The binder covers a patch in the C-terminal part of an SOS-response transcriptional repressor, where helices present hydrophobic side chains flanked by polar and charged loop residues.

Target sequence: MPYLNLKGEMAKRNVHIEDISKLLDLHRNSVANKINGKSSFSISEAFKIRNAFFAGEDIEYLFKKE

Starting antibody Fv: VH: EVQLVESGGGLVQPGGSLRLSCAASGFTSKLIQDHWVRQAPGKGLEWVASISPFFDEISYADSVKGRFTISADTSKNTAYLQMNSLRAEDTAVYYCARALIWSEYDLAMDYWGQGTLVTVSS VL: DIQMTQSPSSLSASVGDRVTITCRASQSISSYLAWYQQKPGKAPKLLIYSASSLQSGVPSRFSGSRSGTDFTLTISSLQPEDFATYYCQQSYSDVITFGQGTKVEIK

Folding the sequences together gives this model.
Amino acid sequence: MPYLNLKGEMAKRNVHIEDISKLLDLHRNSVANKINGKSSFSISEAFKIRNAFFAGEDIEYLFKKE
Amino acid sequence: EVQLVESGGGLVQPGGSLRLSCAASGFTSKLIQDHWVRQAPGKGLEWVASISPFFDEISYADSVKGRFTISADTSKNTAYLQMNSLRAEDTAVYYCARALIWSEYDLAMDYWGQGTLVTVSS
Amino acid sequence: DIQMTQSPSSLSASVGDRVTITCRASQSISSYLAWYQQKPGKAPKLLIYSASSLQSGVPSRFSGSRSGTDFTLTISSLQPEDFATYYCQQSYSDVITFGQGTKVEIK
């Protein structure tokens, strides 16, 4: 189940997989797998992403899986 | 009023199985982490397992890996601990506890149930 | 695993005394530390989270502090209801560990 709200907010703010890869110190393929729901973001990863790129958005909204 | 209620404890022989339940009521947030913490008679607290259903995160203490399985049914707001291959050293009061996830720093166990006794003896 | 070493393992003190309990982590855990109080026959109760933040409803005589990997729980003026065992707990790792506990006996 992909993170559709996260993908939408990334597009709105021009946040790329590379930006998240750098933030989390992960390979871009690992980040792509998480975004597409092949694996999950951890609690720590979710808060880091929200705080860095999506301040003011609810964690539950951003990381809801569809 | 928020409440956690454990059930499923009892007497079981070594090698046996039990399933514990932790029914939660009065909580409104889905951003939660549920834990099982046990306390052997006269001993300290030992963390057993955790689940964060929203994040699909599960972790186990080494002493129970491969024998215990934590799960959750979010529609019933209930966490479970399936305990297999039980040993005498698993004898303890088993508490469920819940952390509300407010930030990456606020993962402390805010709420605790009353505990359920598991006795493993021949 | 991150080991949490509490000291002392037990202590006796009089009502009104200042009591300190320490907890040392085997590695850096930032401020991911909580303190719990447990009375006989009861579940633990959260006192302090994030090393120094007082949980709602907990008396202000309880406080927590951090110096590197050393964490301290302080009771500024011990009360009769503070007879209990106290535990620290780290949540830096997804493998959670507690200290072994400190039993506080009144008089």

HC and LC denote the antibody's heavy and light chains, each numbered sequentially rather than by an antibody convention. All structures and outcomes described here are model predictions, not experimental measurements. Each mutant is built on and compared with the parent, the best design so far.

Initially, CDR-H2 supplies most contacts. HC F54 lies against target E60, F63 and K64, HC F55 covers target S42, I43, A46 and I59, and HC D56 forms a salt bridge with target K65.

## Mutant 1

HC E57S with LC Y92W performs on a par with the parent in silico. HC E57 rests against target S42 and hydrogen-bonds to the I43 backbone, whereas the shorter serine only grazes them. In CDR-L3, LC Y92 has no persistent contact, but tryptophan lies against target K48 and forms a backbone hydrogen bond with it. The starting design remains the parent.

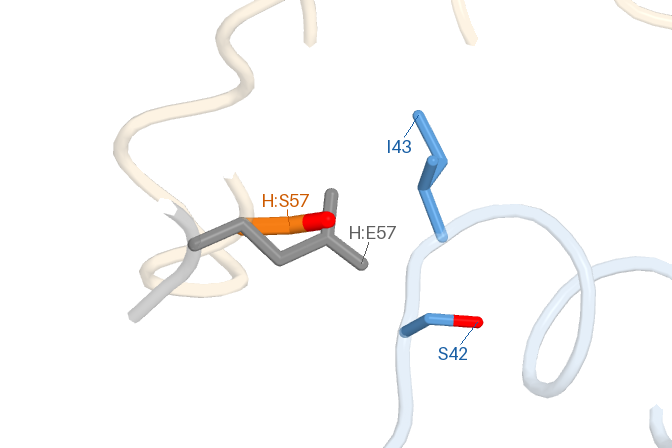
HC E57S beside target S42 and I43, with the old side chain in gray, the new one in orange and target residues in blue. The close-ups each come from a single predicted structure, whose polar contacts are dashed; the discussion ignores those that don't recur across predictions.

## Mutant 2

LC Y92W alone is predicted to be neutral. The tryptophan again makes both contacts with target K48. An indole ring suits the aliphatic stem of lysine, yet the added contact brings no evident benefit. Comparison with mutant 1 suggests that HC E57S is also roughly neutral in this background. The parent is unchanged.

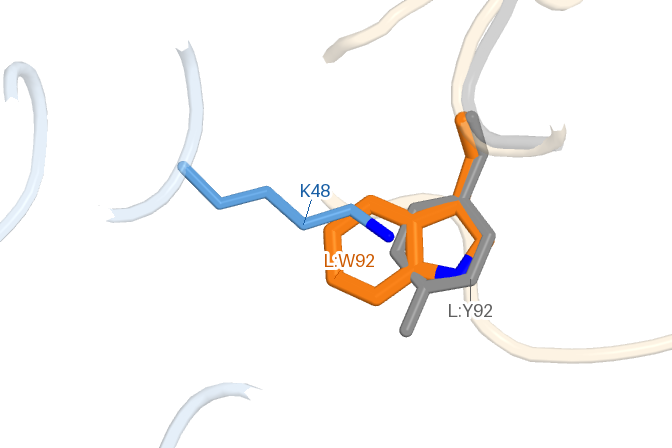
LC Y92W and target K48, with the old binder superimposed on the new pose.

## Mutant 3

HC F55L/E57S with LC Y92W/I96W outperforms the parent by a wide margin in silico. HC L55 keeps target I43, exchanges S42, A46 and I59 for F63, and adds a backbone hydrogen bond to K65. HC S57 now bonds to the target F41 backbone instead of that of I43. LC W92 engages target K48 as before, and LC W96 hydrogen-bonds to target S44, which the nonpolar isoleucine side chain cannot do.

Elsewhere, HC D56 gains a backbone hydrogen bond to target S40, HC I101 reaches target I59, and LC Y32 bonds to the target K48 backbone. Since HC E57S and LC Y92W were neutral together, the gain probably requires HC F55L, LC I96W or both. All four substitutions are carried forward.

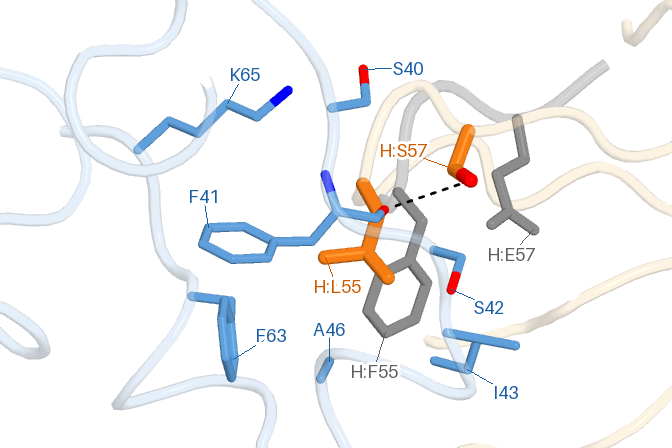
HC F55L/E57S among target residues including F41, I43, F63 and K65.

## Mutant 4

HC L55F/S57E/D106N/L107R is predicted to destabilize the complex. The pose shifts, and the two CDR-H2 reversions return to target S42 and I43, giving up their bonds to K65 and F41. In CDR-H3, HC N106 loses the aspartate's faint contact with target F47 and N51. HC L107 sits against target I43, S44 and F47, whereas arginine only brushes I43. A charged side chain plausibly suits this largely hydrophobic spot poorly, although its effect is not isolated. The parent is retained.

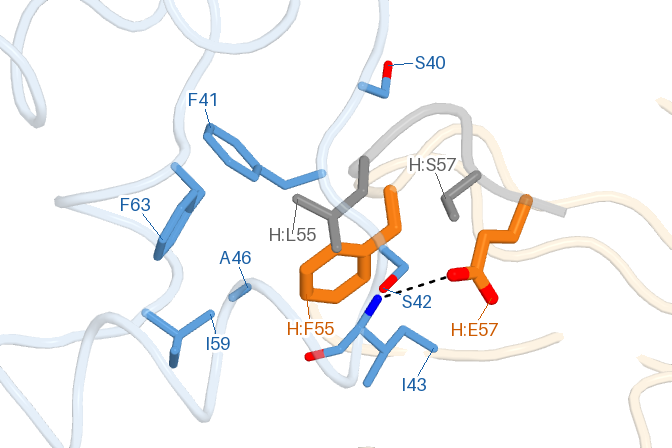
HC L55F/S57E near target F41, S42, I43 and F63.

## Mutant 5

A large predicted loss follows HC S57R/S103T with LC Y32W/W92Y. The mutant cannot be placed reliably on the target, so only the parent's contacts offer clues. There, LC Y32 in CDR-L1 lies against target F47 and K48 and hydrogen-bonds to their backbones and to N51, an arrangement tryptophan may not reproduce. Arginine may also crowd the space where HC S57 meets target F41. HC S103 is peripheral, and LC W92Y removes the indole from target K48. No single substitution can be blamed, and none is kept.

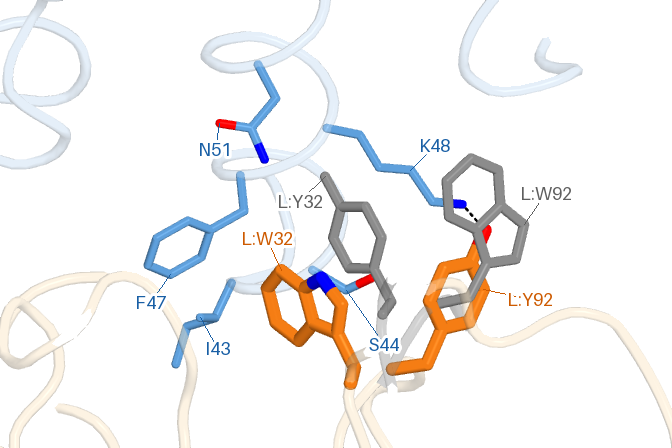
LC Y32W/W92Y with target F47, K48 and N51.

## Mutant 6

HC L31F/D56L is far inferior by the score, and its binding mode is uncertain. In the parent, HC L31 in CDR-H1 touches target E60, while HC D56 bonds through the backbone to target S40 and pairs with K65. Leucine cannot form that salt bridge, which is a plausible cause, though the added bulk at HC 31 may contribute. Both substitutions are discarded.

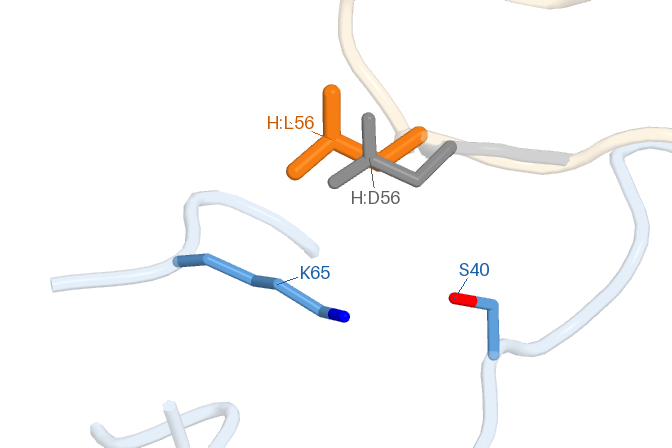
HC D56L with target S40 and K65.

## Mutant 7

HC F54L/S57K with LC Y32N/W92Q severely underperforms in silico. No dependable pose emerges. The mutant removes three aromatic rings: HC F54 from target E60, F63 and K64, LC Y32 from target F47 and K48, and LC W92 from target K48. It also puts a long cationic side chain in place of the serine that bonds to target F41. Lost packing surface is a reasonable explanation, but the effects cannot be separated. The parent stands.

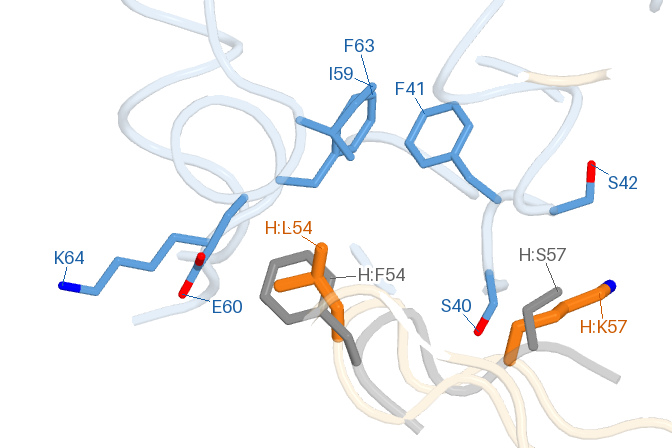
HC F54L/S57K near target F41, E60, F63 and K64.

## Mutant 8

LC S91Q gives a predicted loss. LC S91 makes a backbone hydrogen bond with target S44, which the glutamine scarcely contacts. LC S93 also loses its bond to target S44, and LC Y32 lets go of target K48. New contacts, including a bond from LC D94 to target S44, do not compensate. The longer side chain appears to disturb how the LC loops meet the helix, and serine is retained.

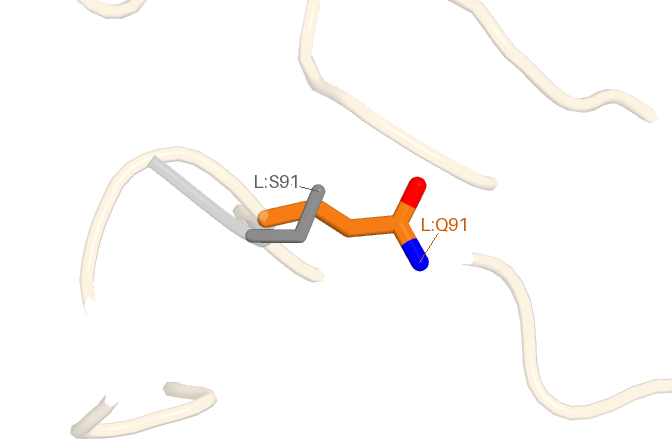
LC S91Q, with no target residue close enough to be drawn.

## Mutant 9

HC L55P/D56V/S103R/Y105F is predicted to destabilize the complex strongly. Its position on the target is unresolved. Proline constrains the backbone where HC L55 bonds to target K65, and valine removes the neighboring salt bridge to the same lysine. HC S103 and Y105 make only glancing contacts in the parent, although arginine at HC 103 would bring positive charge near target R50. Disruption of CDR-H2 is a plausible but untested cause, and nothing is carried forward.

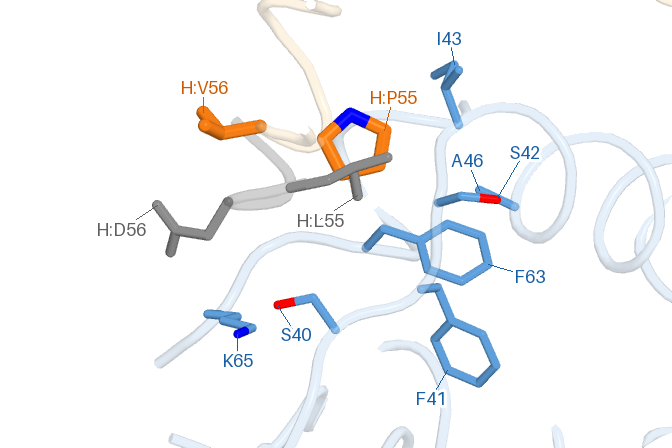
HC L55P/D56V near target S40, I43, F63 and K65.

## Mutant 10

HC S103G/D106G is superior to the parent by the score. HC S103 only skims target R50 and D58, and HC D106 skims target F47 and N51. The glycines make similarly faint contacts, but their surroundings change. HC W102 settles against target F47 and I59, and HC E104 gains a backbone hydrogen bond to target N51. Meanwhile, HC I101 leaves target I43 and I59, and LC Y32 loses its bond to the target K48 backbone. Glycine's flexibility may let CDR-H3 fit the helix better. The double mutant becomes the parent.

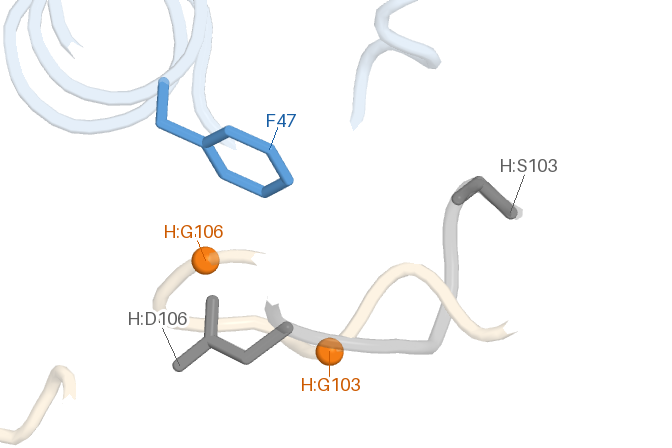
HC S103G/D106G and target F47, with the old binder superimposed on the new pose.

## Mutant 11

HC L31N/Q33I underperforms in silico. Asparagine preserves the leucine's contact with target E60 and adds a hydrogen bond, while isoleucine lies against target I43 as glutamine did. These local contacts do not explain the result. Further away, HC W102 loses target F47 and I59, and LC W92 loses a backbone bond to target S44, which may outweigh gains such as HC I101 meeting target F47. Neither substitution is adopted.

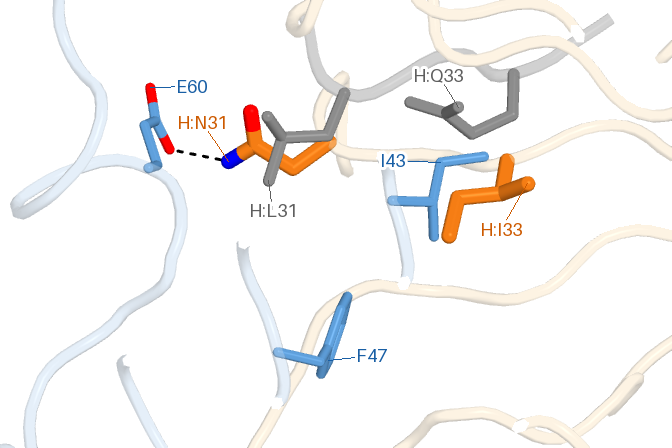
HC L31N/Q33I with target I43, F47 and E60.

## Mutant 12

HC L107F produces a large predicted loss. Phenylalanine contacts target I43 and F47 just as leucine does, and the only contact lost is that between HC W102 and target I59. So small a change hardly accounts for the outcome. The rigid, larger ring may fit poorly, suggesting that shape matters here as well as hydrophobicity. Leucine stays.

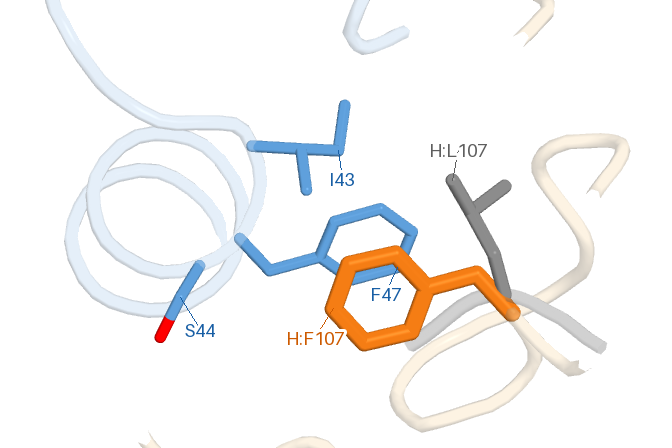
HC L107F beside target I43, S44 and F47.

## Mutant 13

HC L100I is predicted to stabilize the complex substantially. Neither residue makes a lasting contact with the target, so the effect is presumably indirect, with the β-branched side chain perhaps favoring another CDR-H3 conformation. HC I101 returns to target I43 and I59, and HC S57 regains its bond to the target F41 backbone. In exchange, HC W102 releases target F47 and I59, and HC E104 loses its bond to target N51. This mutant is the new parent.

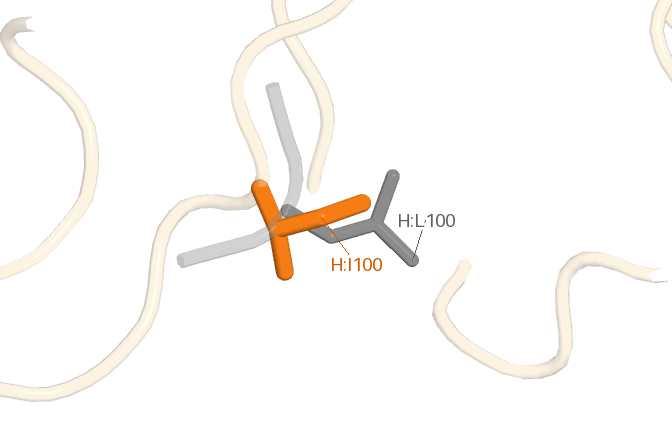
HC L100I, with no target residue near enough to be shown.

## Mutant 14

The reversion LC W96I is markedly inferior by the score. Isoleucine loses the hydrogen bond to target S44 and makes no regular contact in its place. Despite some gains elsewhere, HC S57 loses target F41, HC I101 loses target I59, and LC Y32 loses its bond to the target F47 backbone. The tryptophan thus seems to support the wider interface as well as bonding to the serine, and it is kept.

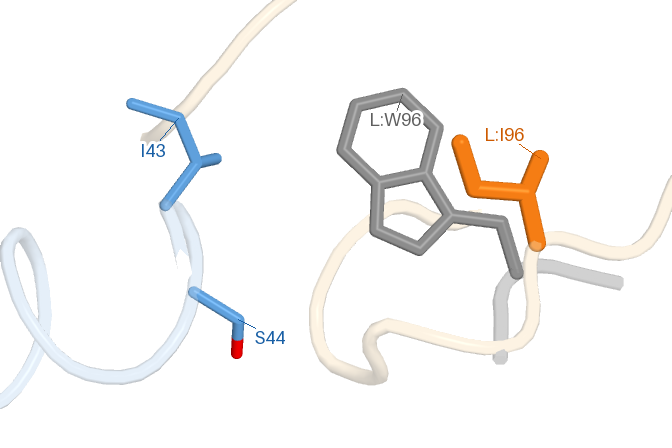
LC W96I near target I43 and S44.

## Mutant 15

With HC S57E, the design heavily underperforms its parent in silico. Glutamate lies along target S40, F41 and S42 but lacks the serine's hydrogen bond to the F41 backbone. Although other backbone bonds appear, HC G103 loses its bond to target R50, and LC Y32 loses contacts with target F47 and K48. The two residues looked interchangeable in mutant 1, where serine did not bond to target F41, so its advantage apparently depends on the surrounding substitutions. The parent is retained.

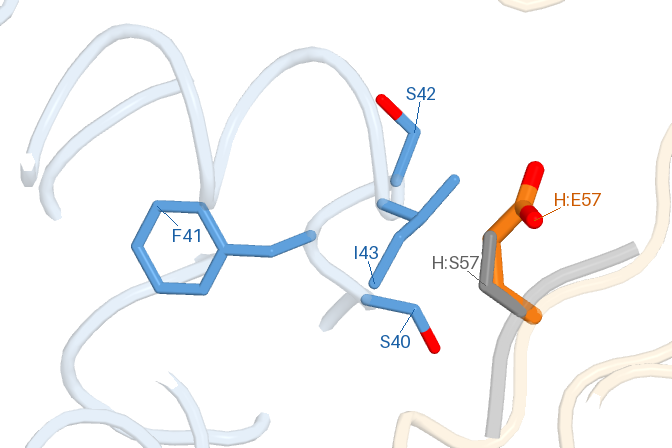
HC S57E alongside target S40, F41, S42 and I43.

## Resulting design

The best design is mutant 13, which carries HC F55L/E57S/L100I/S103G/D106G and LC Y92W/I96W. It far outperforms the starting antibody in silico, and its interface is predicted with confidence.

Final sequence: VH: EVQLVESGGGLVQPGGSLRLSCAASGFTSKLIQDHWVRQAPGKGLEWVASISPFLDSISYADSVKGRFTISADTSKNTAYLQMNSLRAEDTAVYYCARAIIWGEYGLAMDYWGQGTLVTVSS VL: DIQMTQSPSSLSASVGDRVTITCRASQSISSYLAWYQQKPGKAPKLLIYSASSLQSGVPSRFSGSRSGTDFTLTISSLQPEDFATYYCQQSWSDVWTFGQGTKVEIK

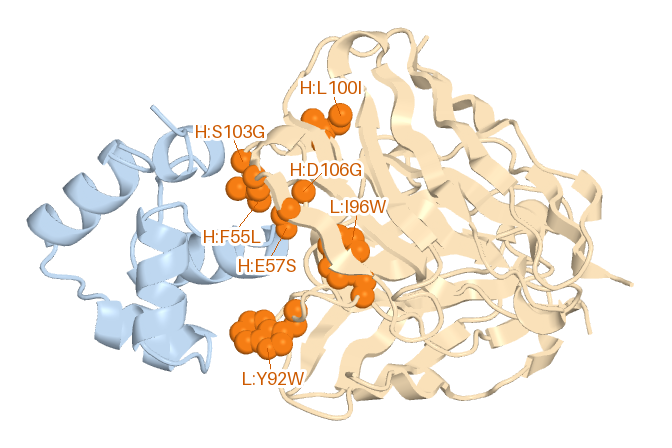
The final complex, with the target in pale blue, the binder in pale orange and side chains that differ from the start as orange spheres.

## What the target favors

The predictions favor aliphatic side chains over the hydrophobic patch of target I43, F47, I59 and F63, supplied by HC L55, I101 and L107. Aromatic rings cover the edges: HC F54 at target E60, F63 and K64, and LC Y32 and W92 at target K48. Polar contacts complete the interface, with a small hydroxyl at HC 57 for the target F41 backbone, an acid at HC 56 for target K65, and LC S91, S93 and W96 around target S44. Within CDR-H3, isoleucine is favored at HC 100, as is the glycine pair at HC 103 and 106.

Single substitutions argue against phenylalanine at HC 107, glutamine at LC 91, isoleucine at LC 96 and, in the final background, glutamate at HC 57. Replacing HC F54, HC D56 or LC Y32, or placing a cation at HC 57 or 107, is also disfavored, but only on the evidence of combined substitutions.